Reviewing a minibinder against TsaE

The target is TsaE, a bacterial protein involved in making the tRNA modification threonylcarbamoyladenosine. The site comprises an exposed strand, its neighbouring loops and an acidic helical patch.

Target sequence: MTNGAQLTLFLPDDAATNHLARQFAHHAYPGMVLLLEGGIGAGKTHFARAFIRERLGAEIDVPSPTYTLVQTYEDDAGDIWHADLYRLGHPDEVAELGLVSAFETAICLIEWPDRLGNQIPLGAIRITLRPEAEGRNAILDFGPNDELRAEIGATGT

Starting minibinder, 76 residues: PPRPRVRAINTRRTLARLLQEAYEALERLKRRGGRVDERLRRDIERMLDVIARFFPDLLEDPRYRERYEYIARELQ

This is the structural model for those sequences.
Amino acid sequence: MTNGAQLTLFLPDDAATNHLARQFAHHAYPGMVLLLEGGIGAGKTHFARAFIRERLGAEIDVPSPTYTLVQTYEDDAGDIWHADLYRLGHPDEVAELGLVSAFETAICLIEWPDRLGNQIPLGAIRITLRPEAEGRNAILDFGPNDELRAEIGATGT
Amino acid sequence: PPRPRVRAINTRRTLARLLQEAYEALERLKRRGGRVDERLRRDIERMLDVIARFFPDLLEDPRYRERYEYIARELQ
Repeated sequence: MTNGAQLTLFLPDDAATNHLARQFAHHAYPGMVLLLEGGIGAGKTHFARAFIRERLGAEIDVPSPTYTLVQTYEDDAGDIWHADLYRLGHPDEVAELGLVSAFETAICLIEWPDRLGNQIPLGAIRITLRPEAEGRNAILDFGPNDELRAEIGATGT
Repeated sequence: PPRPRVRAINTRRTLARLLQEAYEALERLKRRGGRVDERLRRDIERMLDVIARFFPDLLEDPRYRERYEYIARELQ
């Protein structure tokens, strides 16, 4: 069937990143967890912003949650939790922020997910953004989400 | 379409730690005669803004308010 659950796409510019984020937003459901990886300036917050705006149908302000640590967006089709864990002090704070429960009940966009340690839910989707030439590569690991991988892969972006 | 509602979630423990870390960073620079570079200044100012906008309850405790105000003065 597939060569595994991973797909690599080249994103030549920010518009391509936005398009990919909107594709994920169209297929999102409560319980979907997106792990956004990449270094500073790799486009993680840009991806999250496009996702949230598309899901909510509005050009709202989506600031980086670097010091917040979690921002939640109320939506009838499933609340969205956007977290940046770069400044997380200790892994037990994950539960204190309500993230463990949110992984089961909400749509989650998690920047700097390595800080979750062994609390990453089974079935989380990993999106790694790496600079490449004038754009970036998106390395998509869908885990067991074969239907989503097929939907995203069919468009090539 | 309805306006989306945005809420912020943090803990008192994490907010207190962030204030303490900023305080300690500024004290280290002060002892060494160093200057706050633009990147550090912007980082600390963003943290202070988040606290003031989303977590003003923290500043009802005089210990945290005094530390917040000290940090803000040191960035001037």

Nothing here has been measured; the structures and all effects on binding are a model's predictions. Each variant is compared with the reference, the best design so far, which at first is the starting minibinder.

The first substitution, I9A, shortens a binder strand residue that pairs its backbone with target L69 and V70 and rests against V70, T72, W81 and L97. The variant is a poorer predicted binder and cannot be placed reliably on the target. Alanine is probably too small to fill this largely hydrophobic patch.

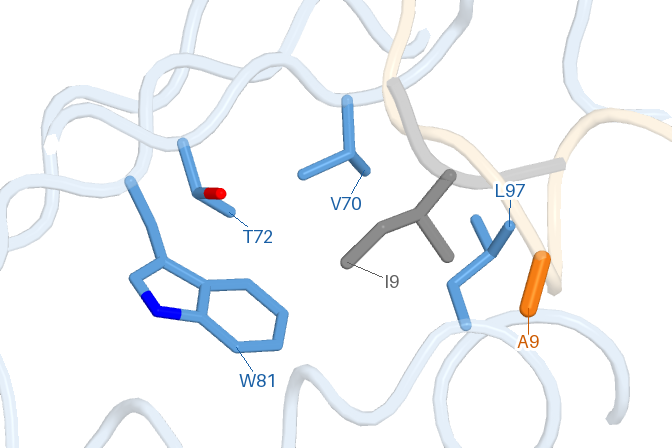
I9A laid onto the reference pose, with the old side chain gray, the new one orange, and target V70, T72, W81 and L97 blue. Each close-up shows one of several predicted models, with close polar atoms joined by dashes; the description keeps to bonds found in a majority of the models.

P4Y replaces a proline in the binder's opening loop that touches target L56 and I60. It is predicted to boost binding and is kept. Tyrosine meets the same residues, perhaps covering them more fully, while binder R7 gains a salt bridge to target E74.

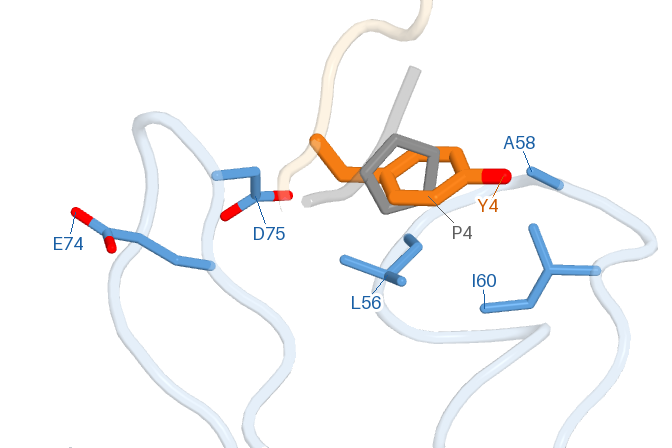
P4Y beside target L56, I60 and E74.

R39D and R46V alter the binder's second helix, where R39 grazes target I40 and R46 lies against target P63. The pair comes out ahead in the prediction and becomes the reference. D39 has no stable partner, while V46 touches target P63 and T68. A compact nonpolar side chain may suit that loop, though either substitution could be responsible.

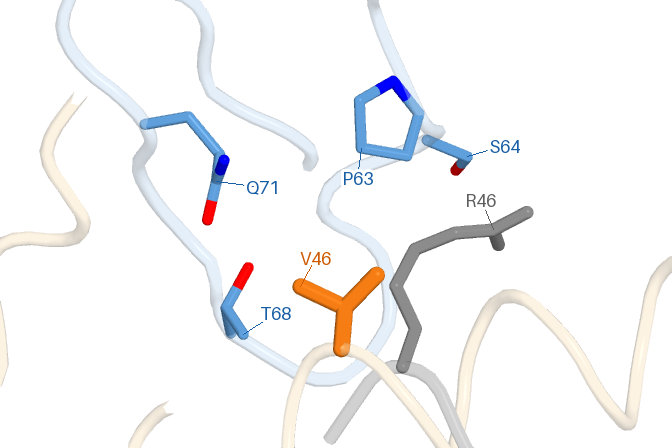
R46V near target P63, S64, T68 and Q71.

The next variant combines V6L, R17Y and E21M. Loop residue V6 touches target Y73. In the first helix, R17 forms a salt bridge to target E93 and a hydrogen bond to the backbone of target R87, whose side chain pairs with binder E21. The variant scores far below the reference. L6 adds contacts with target P63 and Q71, but Y17 and M21 merely rest against target G89 and R87. The lost polar interactions are the likely cost.

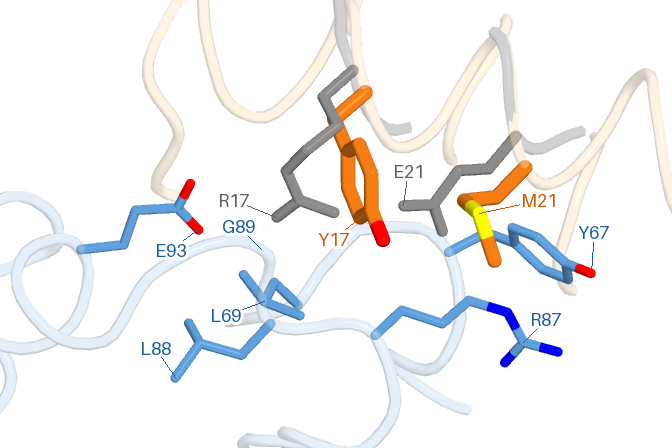
R17Y and E21M near target R87, G89 and E93.

I9A, R13I and V46F span the strand and the first two helices. I9 touches target T72 and W81, R13 pairs with target D92 and E96, and V46 meets target P63 and T68. Together they are predicted to diminish binding. A9 touches target V70 and W81 and F46 adds Q71, but I13 finds no lasting contact. Removing charge from opposite the acidic patch plausibly compounds the effect of alanine.

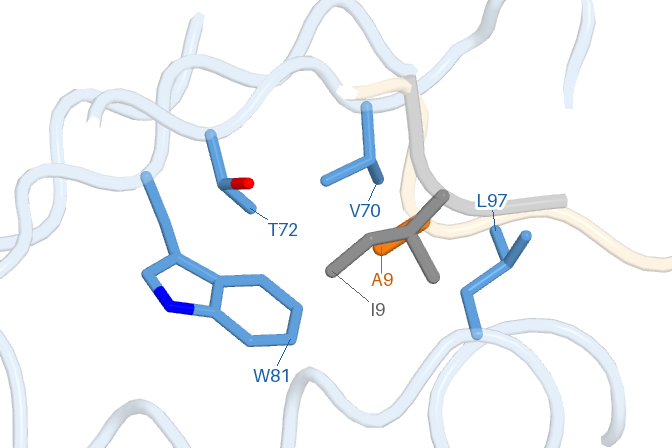
I9A among target V70, T72, W81 and L97.

Y4P, V6I and E27R come next. Y4 touches target L56 and I60, V6 touches target Y73, and E27, in the first helix, has no stable partner. This variant is a better predicted binder, and all three substitutions are carried forward. The restored proline keeps only target I60, I6 spreads across target P63, Q71 and Y73, and R27 stays unengaged. Broader packing at position 6 may help, as may a new hydrogen bond from binder D43 to the target's S64 backbone.

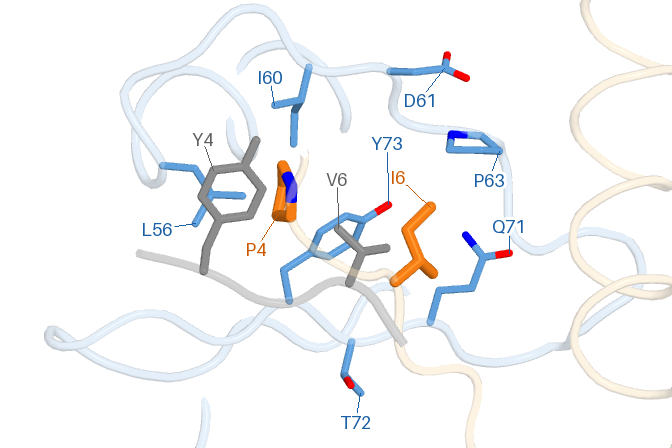
V6I and Y4P near target I60, P63, Q71 and Y73.

In the first helix, T14V and L18N replace a threonine hydrogen-bonded to target E93 and a leucine nestled among target Y67, T68, L69 and R87. The pair comes out far behind in the prediction. V14 touches target L69 and E93, while N18 stays against Y67 and R87 and bonds to the Y67 backbone. Each position trades one kind of contact for another, which leaves the size of the drop unexplained.

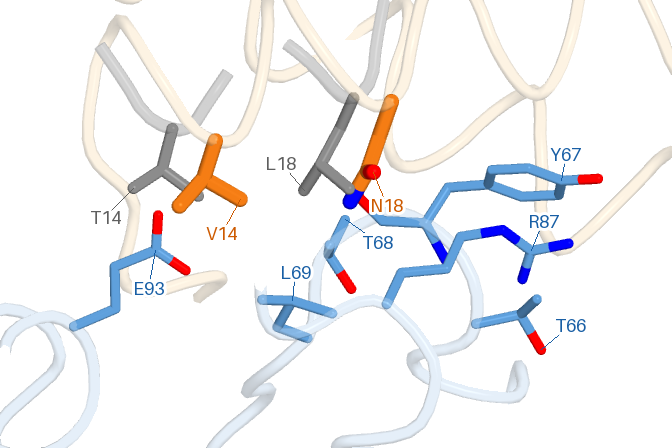
L18N and T14V near target Y67, L69, R87 and E93.

L18N is then paired with R53E, changing the same leucine and a second-helix arginine with no stable target contact. Predicted binding is greatly diminished. N18 again bonds to the target's Y67 backbone but now lies against that residue alone, and E53 remains unengaged. Reduced packing or added negative charge could contribute.

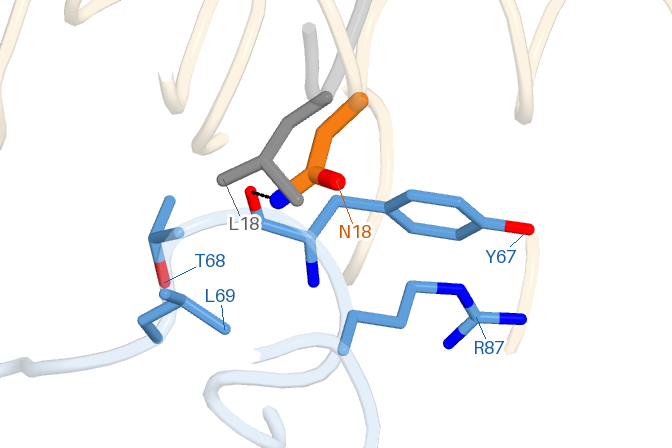
L18N near target Y67, T68, L69 and R87.

I6V and D39R restore two starting residues. I6 covers target P63, Q71 and Y73, and D39 just reaches target R49. The result is a much poorer predicted binder. V6 retains only Y73, and R39 brushes target I40. Both the smaller hydrophobic footprint and a positive charge near R49 are plausible causes.

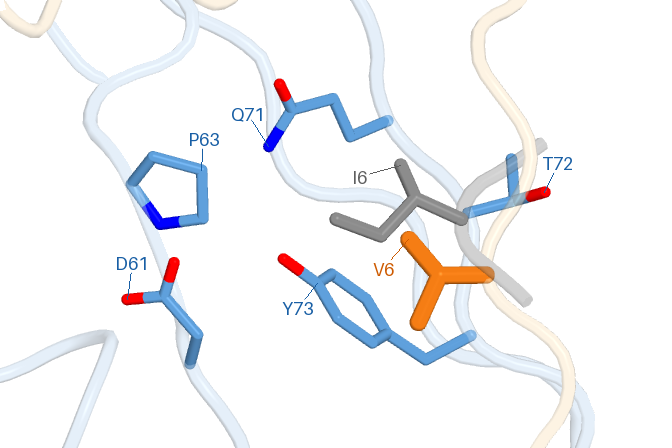
I6V near target P63, Q71 and Y73.

A25I enlarges a first-helix residue that grazes target Y67, while V50T changes a second-helix residue with no lasting contact. The variant scores well below the reference. I25 now lies against Y67, and T50 stays unengaged. The contacts do not explain the loss, though isoleucine might disturb how the helices fit together.

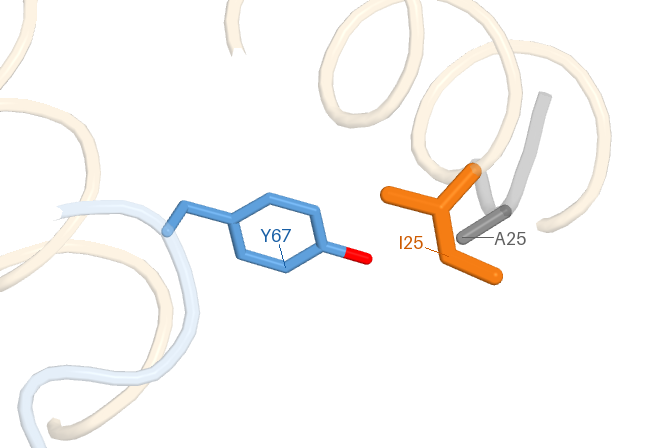
A25I beside target Y67.

I6T, R13L and A22Y are made together. I6 covers target P63, Q71 and Y73, R13 touches target H90 and pairs with D92, and A22, in the first helix, meets target Y67. The variant falls far behind in the prediction, with no dependable bound arrangement. Weaker hydrophobic packing, lost charge and crowding at Y67 are all possible reasons.

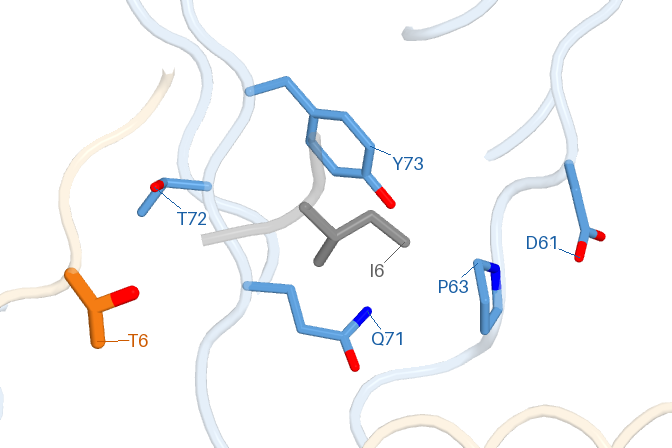
I6T laid onto the reference pose, near target P63, Q71 and Y73.

V46E changes the valine resting on target P63 and T68, alongside L58F and E60R at third-helix positions with no stable target contact. This variant scores below the reference. E46 touches target Y67 instead, F58 and R60 remain unengaged, and binder R17 loses its salt bridge to target E93. A carboxylate may be a poor match for the proline surface, but its effect is not isolated.

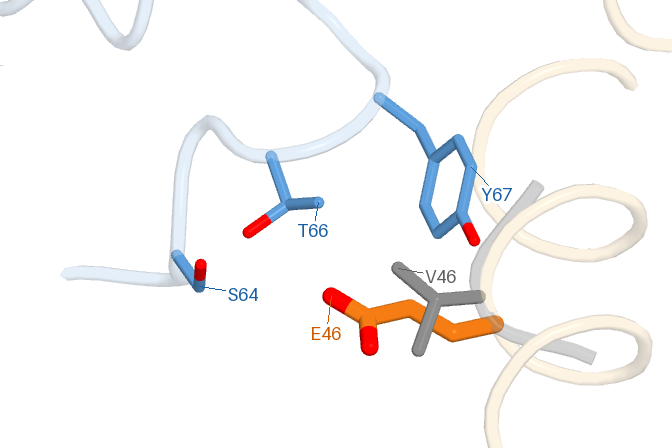
V46E near target S64, T66 and Y67, with the old binder laid onto the new pose.

R7N, R13L and R17M replace arginines that form salt bridges to target E74, D92 and E93, respectively; R7 also pairs its strand backbone with target T72. The substitutions are predicted to diminish binding sharply, and the binder's placement becomes uncertain. Losing these positive charges probably removes much of the attraction to an acidic surface.

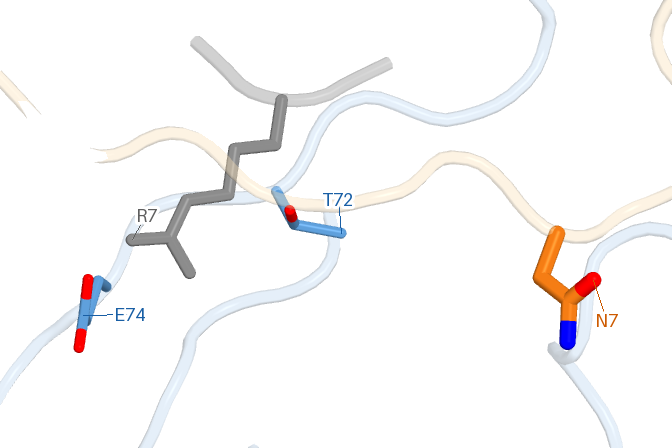
R7N laid onto the reference pose, beside target T72 and E74.

D43F and I44F put aromatic rings in the second helix, where D43 bonds to the target's S64 backbone and touches T66, and I44 meets target Y67. This is a far poorer predicted binder, without a reliable docked position. Phenylalanine cannot make aspartate's hydrogen bond, and the rings may crowd the target loop.

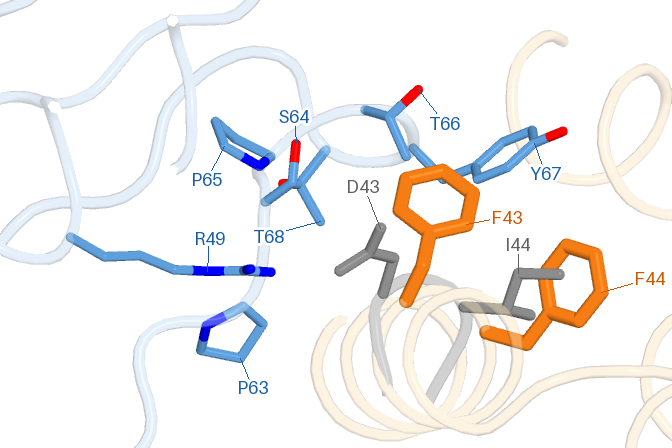
D43F and I44F laid onto the reference pose, near target S64, T66 and Y67.

N10T is combined with T14V and L18N. Loop residue N10 bonds to the target's T68 backbone, T14 bonds to target E93, and L18 sits among target Y67, T68, L69 and R87. The variant scores above the reference and replaces it. T10 keeps the backbone bond, V14 touches L69, and N18 bonds to the Y67 backbone while touching Y67 and R87. Since T14V and L18N alone fall far behind the same reference, N10T makes the difference in this combination. Its contact is unchanged, so the reason is unclear; threonine may shape the loop to accommodate the other two.

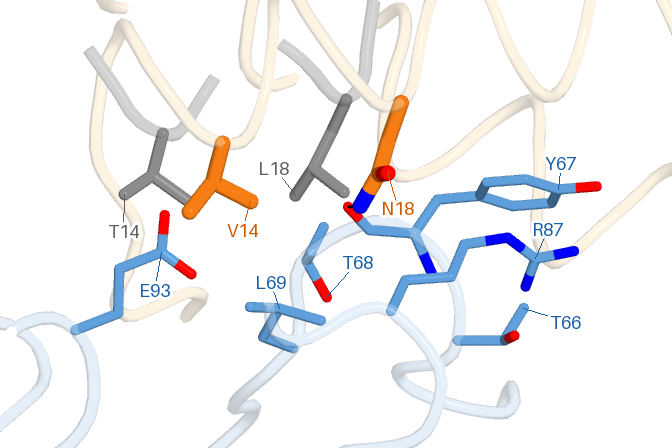
L18N and T14V beside target Y67, T68, L69 and R87.

R5M, V14R and E21M change a loop arginine that skims target T72 and Y73, the valine on target L69, and a glutamate that now only grazes target Y67 and R87. The variant comes out far behind in the prediction. M5 remains marginal and M21 rests on R87. R14 bonds to target E93 and the R87 backbone, but binder R17 loses its own bond to that backbone and binder R13 loses target D92. The added arginine may compete with its neighbours.

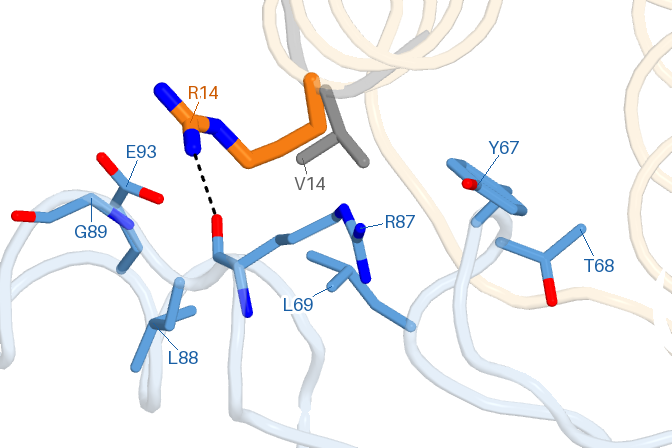
V14R near target L69, R87 and E93.

The best design overall is the variant that adds N10T, T14V and L18N to the retained V6I, E27R, R39D and R46V. It is a far better predicted binder than the start, and its interface is modelled with confidence.

Final sequence: PPRPRIRAITTRRVLARNLQEAYEALRRLKRRGGRVDEDLRRDIEVMLDVIARFFPDLLEDPRYRERYEYIARELQ

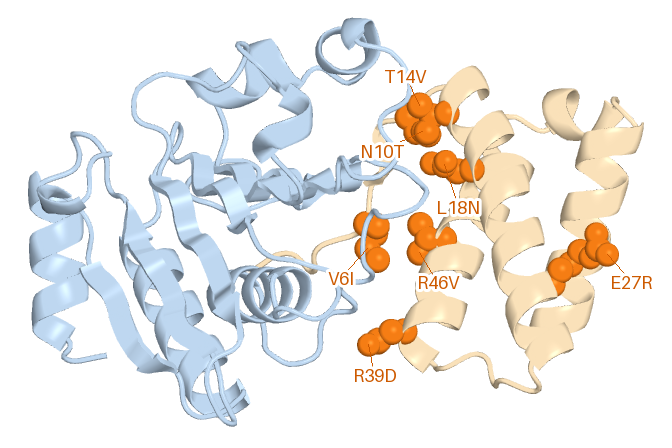
The final complex, with the target pale blue, the binder pale orange and side chains that differ from the start as orange spheres.

The predictions favor a binder whose strand pairs with target V70 and T72, supported by hydrophobic side chains: I9 against target W81 and L97, and I6 against target P63 and Q71. They favor arginines at binder positions 7, 13 and 17, facing target E74 and the acidic patch of D92, E93 and E96. Along the target loop, short polar residues D43, N18 and T10 bond to the backbone at S64, Y67 and T68, while binder A22, I44 and M47 surround Y67 and compact V46 meets P63. Binder D39 and R42 complement target R49 and D61. V14 and N18 are favored only alongside T10, so the three are best kept together. Although most of the evidence comes from combined substitutions, the predictions argue against shrinking binder positions 6 or 9, removing the paired arginines, placing charge at 14 or 46, or adding bulk at 22, 25, 43 and 44.